Supplementary Note: Sequential variants of a helical minibinder against a DUF6011 domain-containing protein

The site addressed here poses a mixed chemical problem. Exposed aromatic side chains offer a greasy surface, but acidic and basic residues crowd around it, so a binder must bury hydrophobic groups while matching charges of both signs. The target was the DUF6011 domain-containing protein from Desulfosarcina variabilis, and the binder was a 72-residue minibinder. All structures and outcomes below were computed, not measured by experiment, and whether any of these designs really binds is unknown.

Target sequence: MLQNPAQFIKAGKAIFTIQNVETGNRFTYKAKKADKDDVWFISVLNGPDNYSNYQYIGCLFGDDFRLTKKSKITRDAPSYKAFAWTWTRLQQNNLPFNVEIHHEGRCGRCGRRLTVPSSIETGYGEECAKIIGG

Starting binder sequence: GPDPLARSLRREARKIKNGRHRRELVRIADRLDRTRGAGRARAIRALQRLIRKLPEKSQDALWDVIADYAAQ

Computed backbone of the complex, before any changes:
């Protein structure tokens, strides 16, 4: 679905779902770029019964994903493992086909709802797509 | 003006036993005070490389400092 998932995750206000299509396991995340210094805050949606309730997991510092003292989950949590593993495989350009990454209908850069087919395909609104594509 | 991240890095540098790493961290803090844009980005990348060389407790403390600053 997404042509470049790692770029989408770092685009600014990404909301995305990582799904293992063999097991059916899935988690929905936010990656919010800080205004300062190459940092992204990663959070996970708190179960299907929690409406828009995200828990902070940790940070990207450049391309390195790490927990911090304020993290709400541990390294044993399935949602932590799913993101950490997926991010590592994306950095290696080695994501297996049974793991899919989908956006949730909002622009990865600005967070606005996507309403046209080309934007839904790319994951970015028209102007944000130009900024991302250079 | 003094950079707030630089101030926090200098405070943490005092806790680093290895003198070479401590001085390198202070030099990076000085760069943050004097640079903007691309220069600052290079200093931040140098900071990240230095942190990876440090003992685990120092790494944790410094990443927390960076995250706290970025959250402001």
């Amino acid at each position: 679905m997404l042509q470049n998932p790692a770029q989408f995750i770092k685009a600014g206000k990404a909301i995305f779902t990582i799904q293992n299509v063999e097991t059916g396991n899935r988690f929905t995340y936010k990656a919010k770029k800080a205004d300062k210094d190459d940092v992204w805050f990663i959070s996970v949606l708190n179960g299907p019964d929690n409406y828009s309730n995200y828990q902070y997991i940790g940070c990207l510092f450049g391309d390195d994903f790490r927990l911090t003292k304020k993290s709400k989950i541990t390294r044993d949590a399935p949602s932590y493992k799913a993101f950490a593993w997926t991010w590592t495989r994306l950095q290696q350009n080695n994501l297996p086909f049974n793991v899919e990454i989908h956006h949730e209908g909002r622009c990865g850069r600005c967070g606005r709802r996507l309403t046209v087919p080309s934007s839904i395909e790319t994951g970015y609104g028209e102007e944000c797509a130009k900024i991302i594509g250079g | 003006g003094p950079d707030p991240l630089a101030r926090s890095l200098r405070r943490e540098a005092r806790k680093i036993k290895n003198g070479r790493h401590r001085r390198e961290l202070v030099r990076i803090a000085d760069r943050l005070d004097r640079t903007r844009g691309a220069g600052r980005a290079r200093a931040i990348r140098a900071l990240q490389r230095l942190i990876r060389k440090l003992p685990e407790k120092s790494q944790d403390a410094l990443w927390d400092v960076i995250a706290d600053y970025a959250a402001q």

On the target, Phe41 and Phe61 formed the main hydrophobic surface, with Val39, Tyr56 and Cys59 nearby. Asp37, Asp38 and Asp64 supplied negative charge; Lys36, Arg66, Lys69, Lys70 and Arg75 supplied positive charge. The starting binder met this surface mainly with its third and fourth helices. Its Arg40 and Arg52 formed salt bridges with target Asp37 and Asp64, its Asp60 with target Arg66, and its Trp63, Ile66 and Ala67 lay against target Phe61. Each variant below was built on the running best at that point and compared with it.

Variant 1. In the event of arginine 52 to serine, glutamine 59 to asparagine and tyrosine 69 to histidine, affinity for the target would probably stay put, and the starting design remained the running best. Binder Arg52 had held a salt bridge with target Asp64, which Ser52 lost. Residue 59 made only marginal contact with target Arg66 before and after. Tyr69 had rested on target Lys36, whereas His69 kept no steady contact. Binder Gln48 newly touched target Phe61, which may have offset part of the loss.

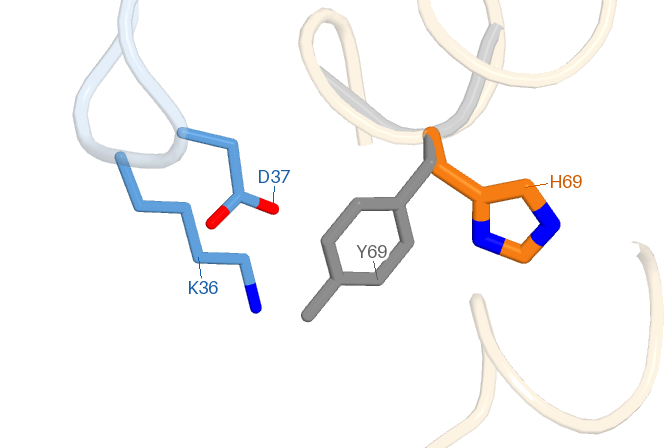
Close-up of tyrosine 69 to histidine, with the old side chain in gray, the new one in orange and target residues Lys36 and Asp37 in blue. Each close-up shows one of several predicted models, with close polar atoms joined by dashes; the text goes by what most predictions agree on, which may be fewer bonds.

Variant 2. Under arginine 40 to phenylalanine, the interface with the target was predicted to become weaker, and the mutation was not carried forward. On helix 3, Arg40 had formed a salt bridge with target Asp37; Phe40 made no steady contact. Binder Arg52 gained a hydrogen bond to the backbone of target Phe61, apparently too little to compensate. The likely reason is that an uncharged, nonpolar ring cannot pair with an aspartate.

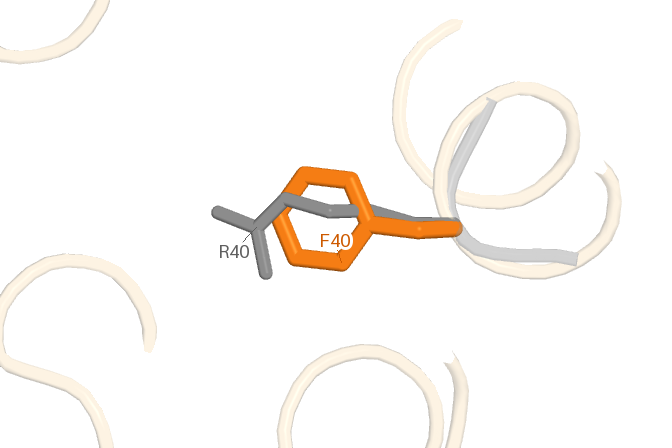
Close-up of arginine 40 to phenylalanine, with the old binder laid onto the new pose and no target residue close enough to be drawn.

Variant 3. The read on tyrosine 69 to histidine, made alone, was probably a gain in affinity, and His69 entered the running best. Near the end of helix 4, Tyr69 had rested on target Lys36, and His69 replaced that with no steady contact. Binder Arg40 also came close to Lys36, a pairing of like charges. The listed contacts therefore do not explain the predicted gain. Since the same mutation had been level in variant 1, Ser52 and Asn59 together may have cancelled its benefit there.

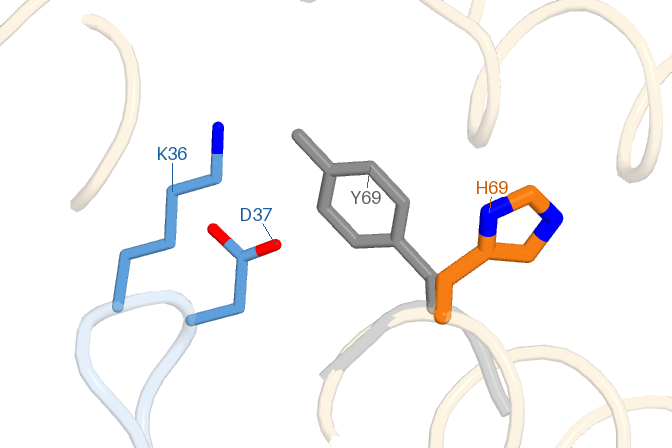
Close-up of tyrosine 69 to histidine, with target residues Lys36 and Asp37.

Variant 4. In the event of glutamine 48 to leucine, aspartate 64 to glutamate and alanine 67 to proline, affinity for the target would probably decrease sharply, and the running best was unchanged. Before the mutations, Gln48 only grazed target Asp37, Asp38, Phe61 and Gly62, Asp64 hydrogen-bonded to the backbone of target Lys69 and lay against it, and Ala67 touched target Phe61. The model gave no trustworthy placement afterwards, so new contacts cannot be read. Proline is usually disruptive within a helix and may have contributed, but the three mutations were not separated.

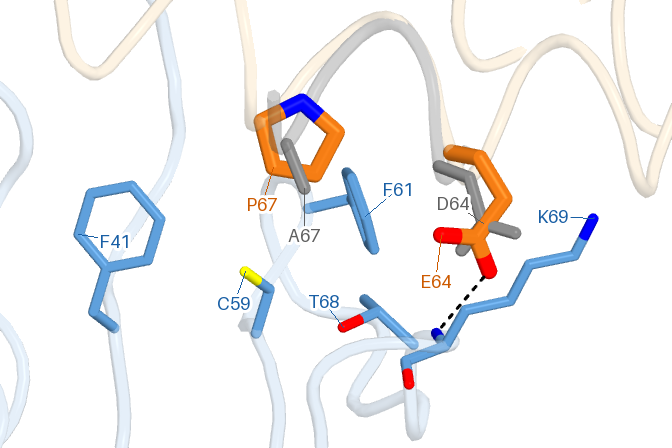
Close-up of alanine 67 to proline and aspartate 64 to glutamate, with target residues Phe41, Cys59, Phe61, Thr68 and Lys69.

Variant 5. Under aspartate 64 to asparagine, the interface with the target was predicted to become neither stronger nor weaker, and the running best kept Asp64. The aspartate had hydrogen-bonded to the backbone of target Lys69 and rested on that residue. Asn64 did both and also touched target Thr68. An amide can hydrogen-bond without carrying a charge, which probably explains why the swap was tolerated.

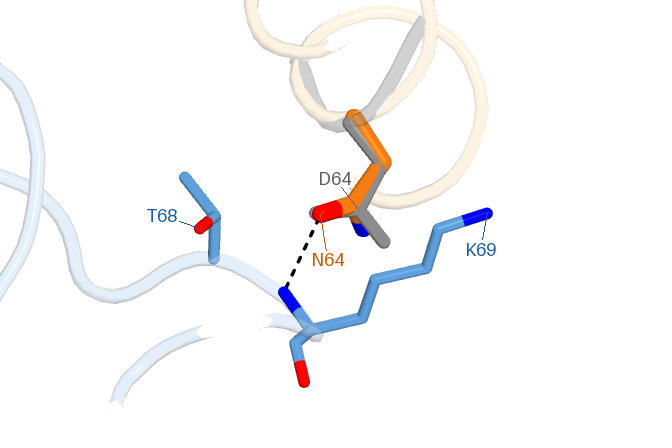
Close-up of aspartate 64 to asparagine, with target residues Thr68 and Lys69.

Variant 6. The read on leucine 5 to tyrosine, aspartate 64 to threonine and alanine 67 to histidine was probably a large loss in affinity, and none was carried forward. Leu5, on helix 1, had only grazed target Asp37; Asp64 had engaged Lys69 through its hydrogen bond and packing; Ala67 had sat against Phe61. Again the predicted pose was too uncertain to reveal what replaced these contacts. Histidine is much larger than alanine and may have crowded the surface at position 67, although the combination leaves this unproven.

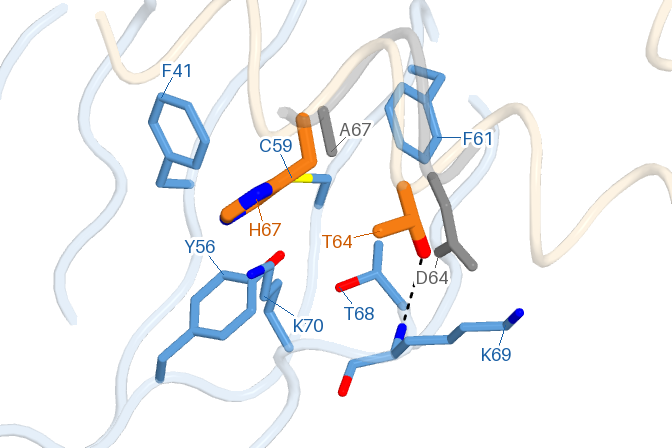
Close-up of alanine 67 to histidine and aspartate 64 to threonine, with target residues Phe41, Tyr56, Cys59, Phe61, Thr68, Lys69 and Lys70.

Variant 7. In the event of arginine 36 to serine, isoleucine 44 to threonine and alanine 71 to leucine, affinity for the target would probably increase, and all three mutations entered the running best. Residue 36, in a loop, made no steady target contact in either form. Residue 44 shifted from target Asp37 to Phe61, while residue 71 stayed against Phe41. Binder Leu47, Gln48 and Ile51 all gained contact with Phe61, though Ala67 lost its own. The like-charge approach of Arg40 to target Lys36 also disappeared. Broader cover over Phe61 is a plausible reason, but no single mutation can be credited.

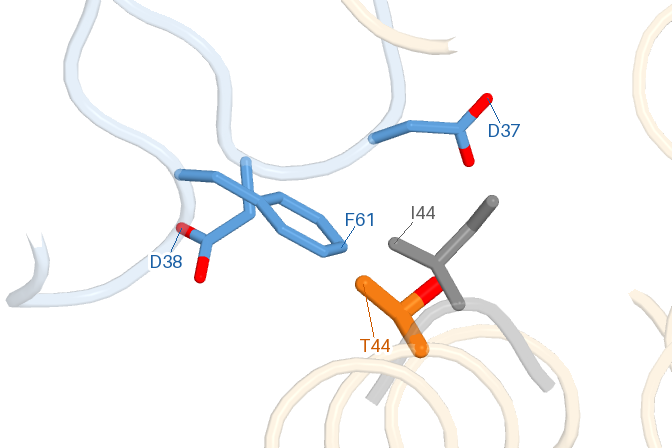
Close-up of isoleucine 44 to threonine, with target residues Asp37, Asp38 and Phe61.

Variant 8. Under glutamate 56 to arginine, aspartate 60 to glutamine and aspartate 64 to glutamate, the interface with the target was predicted to become weaker, and the running best stood. Glu56 and Asp60 had both formed salt bridges with target Arg66. Arg56 made no steady contact, and Gln60 instead hydrogen-bonded to the backbone of target Leu67. Glu64 preserved the contacts with Lys69 and added Thr68. Trp63 lost target Leu60, and Ala67 lost Thr68. Removing negative charge opposite Arg66 is the likeliest cause, though the mutations came together.

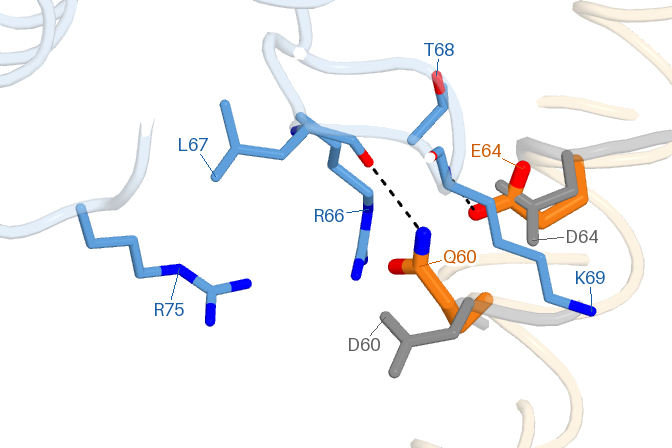
Close-up of aspartate 64 to glutamate and aspartate 60 to glutamine, with target residues Arg66, Leu67, Thr68, Lys69 and Arg75.

Variant 9. The read on arginine 34 to asparagine, threonine 44 to isoleucine and tryptophan 63 to phenylalanine was probably a gain in affinity, and the running best took on all three. Residue 34 had no steady target contact before or after. Ile44, a return to the starting residue, touched target Asp37 as well as Phe61. Phe63 gave up Leu60 and Phe65 but kept Cys59, Phe61, Asp64 and Arg66. Binder Asp60 added a salt bridge with Arg75, while Ala67 lost Thr68. Isoleucine's greater hydrophobicity may have suited Phe61, but the shares of the three mutations remain unknown.

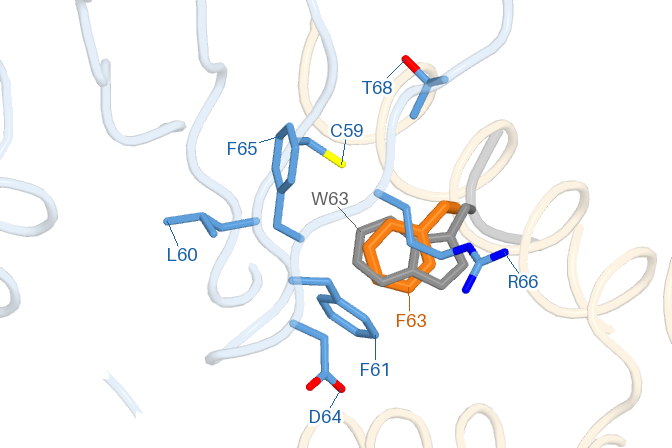
Close-up of tryptophan 63 to phenylalanine, with target residues Cys59, Leu60, Phe61, Asp64, Phe65, Arg66 and Thr68.

Variant 10. In the event of leucine 5 to arginine, affinity for the target would probably decrease, and Leu5 was retained. The leucine had only grazed target Asp37, whereas Arg5 packed against it and formed a salt bridge. At the same time, binder His69 lost its hydrogen bond to Asp37. That aspartate was already paired with binder Arg40, so a second arginine may have been redundant.

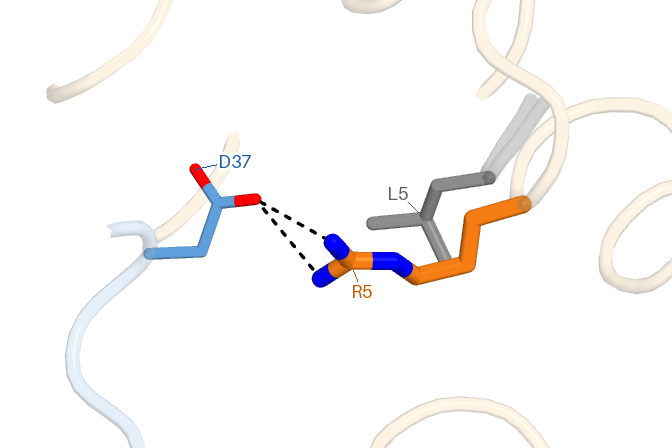
Close-up of leucine 5 to arginine, with target residue Asp37.

Variant 11. Under alanine 70 to glycine, the interface with the target was predicted to become neither stronger nor weaker, and Ala70 stayed in the running best. Ala70 had lain against target Val39 and Phe41; Gly70 made only marginal contact with Ala34 and Phe41. Alanine's side chain is a single methyl group, so its removal probably cost little.

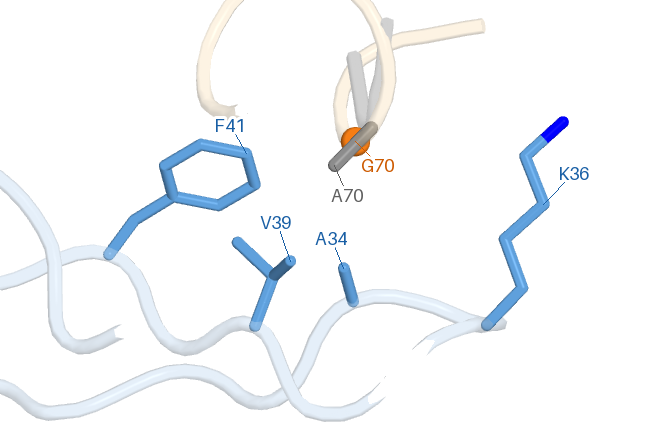
Close-up of alanine 70 to glycine, with target residues Ala34, Lys36, Val39 and Phe41.

Variant 12. The read on histidine 21 to tyrosine, glutamine 59 to arginine and phenylalanine 63 to tyrosine was probably a loss in affinity, and the running best was kept. Residue 21 had no steady target contact in either form. Gln59 had hydrogen-bonded to and packed on target Arg66; Arg59 put a like charge there. Tyr63 kept Cys59, Phe61 and Arg66 and exchanged its packing on Asp64 for a hydrogen bond to that residue's backbone. Asp60 lost its salt bridge with Arg75, and Arg40 came near Lys36. Repulsion at Arg66 is a reasonable inference, but Tyr63 was not tested separately.

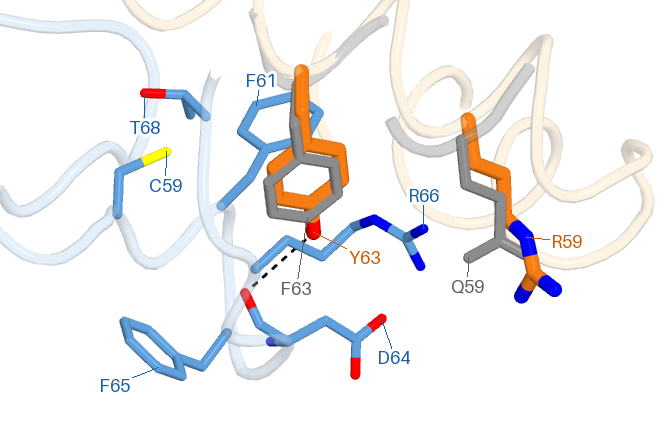
Close-up of phenylalanine 63 to tyrosine and glutamine 59 to arginine, with target residues Cys59, Phe61, Asp64, Phe65, Arg66 and Thr68.

Variant 13. In the event of arginine 40 to tyrosine, affinity for the target would probably stay put, and the running best retained Arg40. The arginine's salt bridge with target Asp37 gave way to a hydrogen bond from Tyr40 to the same residue. Phenylalanine here had earlier been predicted to weaken an earlier running best. Together the results suggest that a polar group able to engage Asp37 matters more than a full positive charge.

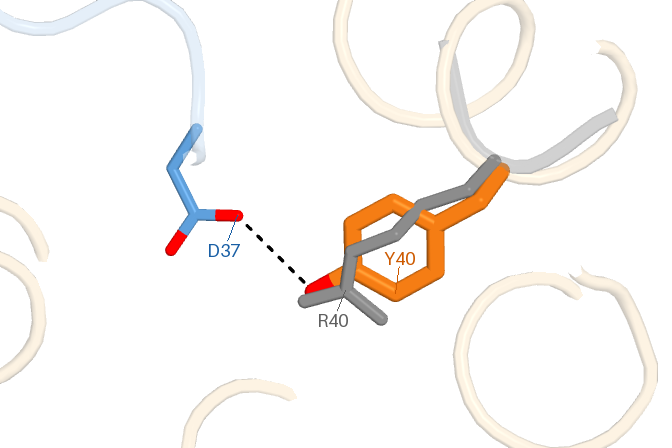
Close-up of arginine 40 to tyrosine, with target residue Asp37.

Variant 14. Under alanine 67 to asparagine, aspartate 68 to glutamate and leucine 71 to glutamate, the interface with the target was predicted to become neither stronger nor weaker, so none was adopted. Ala67 had made marginal contacts; Asn67 hydrogen-bonded to target Tyr56 and Thr68 and packed on both and on Cys59. Asp68 had formed a salt bridge with Lys70, which Glu68 barely reached. Glu71 took over that salt bridge, packed on Lys70 and kept the contact with Phe41. Relocating the negative charge probably helped to balance the exchange.

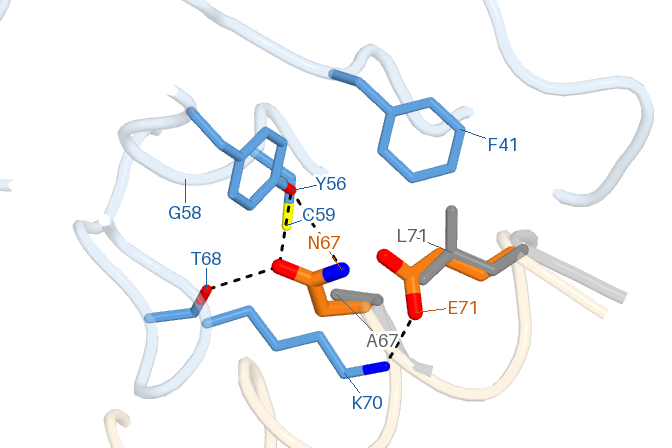
Close-up of alanine 67 to asparagine and leucine 71 to glutamate, with target residues Phe41, Tyr56, Gly58, Cys59, Thr68 and Lys70.

Variant 15. The read on glutamine 48 to arginine, aspartate 60 to methionine and phenylalanine 63 to tyrosine was probably a loss in affinity, and the running best did not change. Gln48 had hydrogen-bonded to target Asp38 and touched Phe61; Arg48 formed a salt bridge with Asp38 and packed on Phe61 and Gly62. Met60 lost the salt bridges with Arg66 and Arg75. Tyr63 kept Phe61 and Arg66 but lost Cys59 and Asp64. Ala67 gained Phe61, whereas Ile44, Leu47 and Ile51 all lost it, and Arg40 approached Lys36. The lost acid and the thinner cover over Phe61 probably outweighed the new salt bridge.

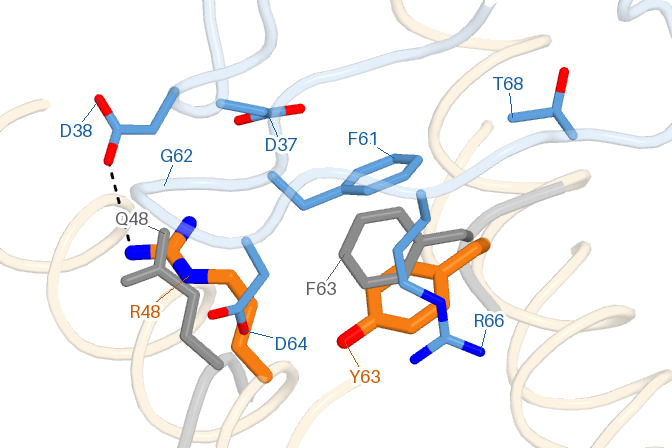
Close-up of phenylalanine 63 to tyrosine and glutamine 48 to arginine, with target residues Asp37, Asp38, Phe61, Gly62, Asp64, Arg66 and Thr68.

Variant 16. In the event of threonine 35 to serine, histidine 69 to serine and leucine 71 to alanine, affinity for the target would probably stay put, and the running best was kept. Residue 35 made no steady target contact in either form. His69 had packed on Lys36 and hydrogen-bonded to Asp37, but Ser69 only grazed Lys36. Ala71 still touched Phe41, while Ala70 lost it and Arg40 came near Lys36. Contacts were lost without a predicted penalty, and the contacts do not explain why.

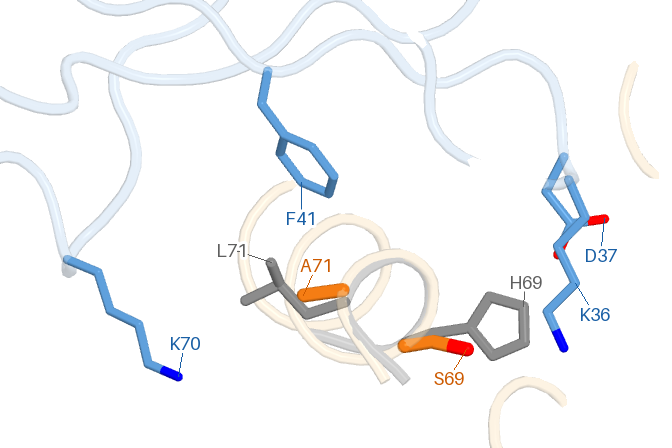
Close-up of leucine 71 to alanine and histidine 69 to serine, with target residues Lys36, Asp37, Phe41 and Lys70.

Variant 17. Under leucine 47 to phenylalanine, glutamate 56 to glutamine and isoleucine 66 to phenylalanine, the interface with the target was predicted to become much weaker, and all three were left out. Leu47 had packed on target Phe61, but Phe47 made no steady contact. Gln56 merely grazed Arg66, where Glu56 had formed a salt bridge. Phe66 kept Phe61 and added Asp37 and Val39. Elsewhere, Ile44 lost Phe61, Gln59 lost its packing on Arg66, Asp60 lost its salt bridge with Arg66, and Arg40 approached Lys36. Lost charge pairing at Arg66 probably contributed, but the larger rings cannot be judged separately.

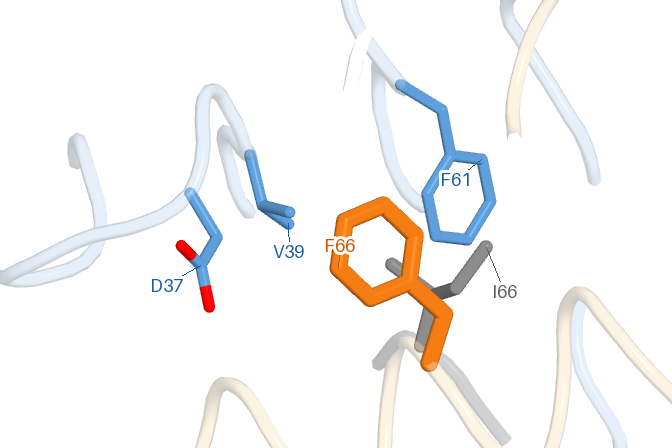
Close-up of isoleucine 66 to phenylalanine, with target residues Asp37, Val39 and Phe61.

The overall best was the design reached at variant 9. It differed from the start by arginine 34 to asparagine, arginine 36 to serine, tryptophan 63 to phenylalanine, tyrosine 69 to histidine and alanine 71 to leucine. It was predicted to bind far better than the starting design, with a confidently modelled interface.

Final binder sequence: GPDPLARSLRREARKIKNGRHRRELVRIADRLDNTSGAGRARAIRALQRLIRKLPEKSQDALFDVIADHALQ

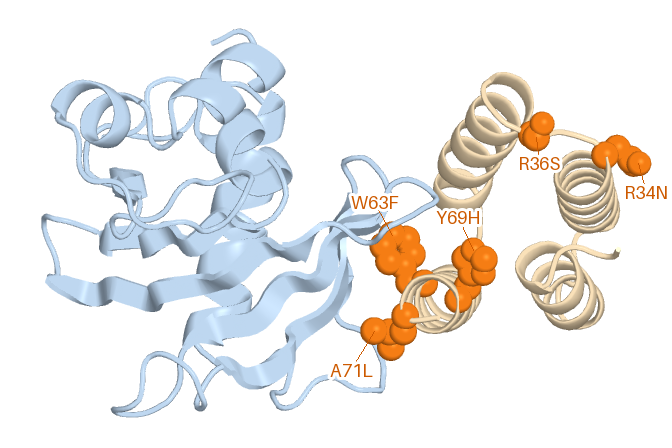
The whole final complex, with the target in pale blue, the binder in pale orange and the side chains that differ from the start as orange spheres.

What this target wants from a binder, according to the predictions, is a hydrophobic center within a matched set of charges. In the best design, Ile44, Leu47, Ile51, Phe63 and Ile66 covered target Phe61, while Ala70 and Leu71 met Phe41. The predictions favor aliphatic side chains at 44, 47, 51 and 66, and phenylalanine at 63. Tyrosine at 63 appeared only in weaker combinations, so its own cost is uncertain, as is that of phenylalanine at 47 or 66.

Around that center, position 40 needs a polar partner for Asp37: arginine or tyrosine served, and phenylalanine did not. Acids at 56 and 60 suit Arg66, and every combination that removed one was predicted to be weaker. Gln59 also suits Arg66, where an added arginine is best avoided. Position 64 accepts aspartate or asparagine beside Lys69, and an acid at 68 or 71 can serve Lys70. Histidine at 69 was favored over tyrosine, for reasons the contacts leave open.

Small changes were tolerated at 70, and position 67 accepted asparagine in a level combination. Proline or histidine at 67 is best avoided as a precaution, since both occurred in variants with large predicted losses, though never alone. Finally, a new salt bridge was no guarantee of improvement: arginine at position 5 gained one with Asp37 and was still predicted to weaken binding.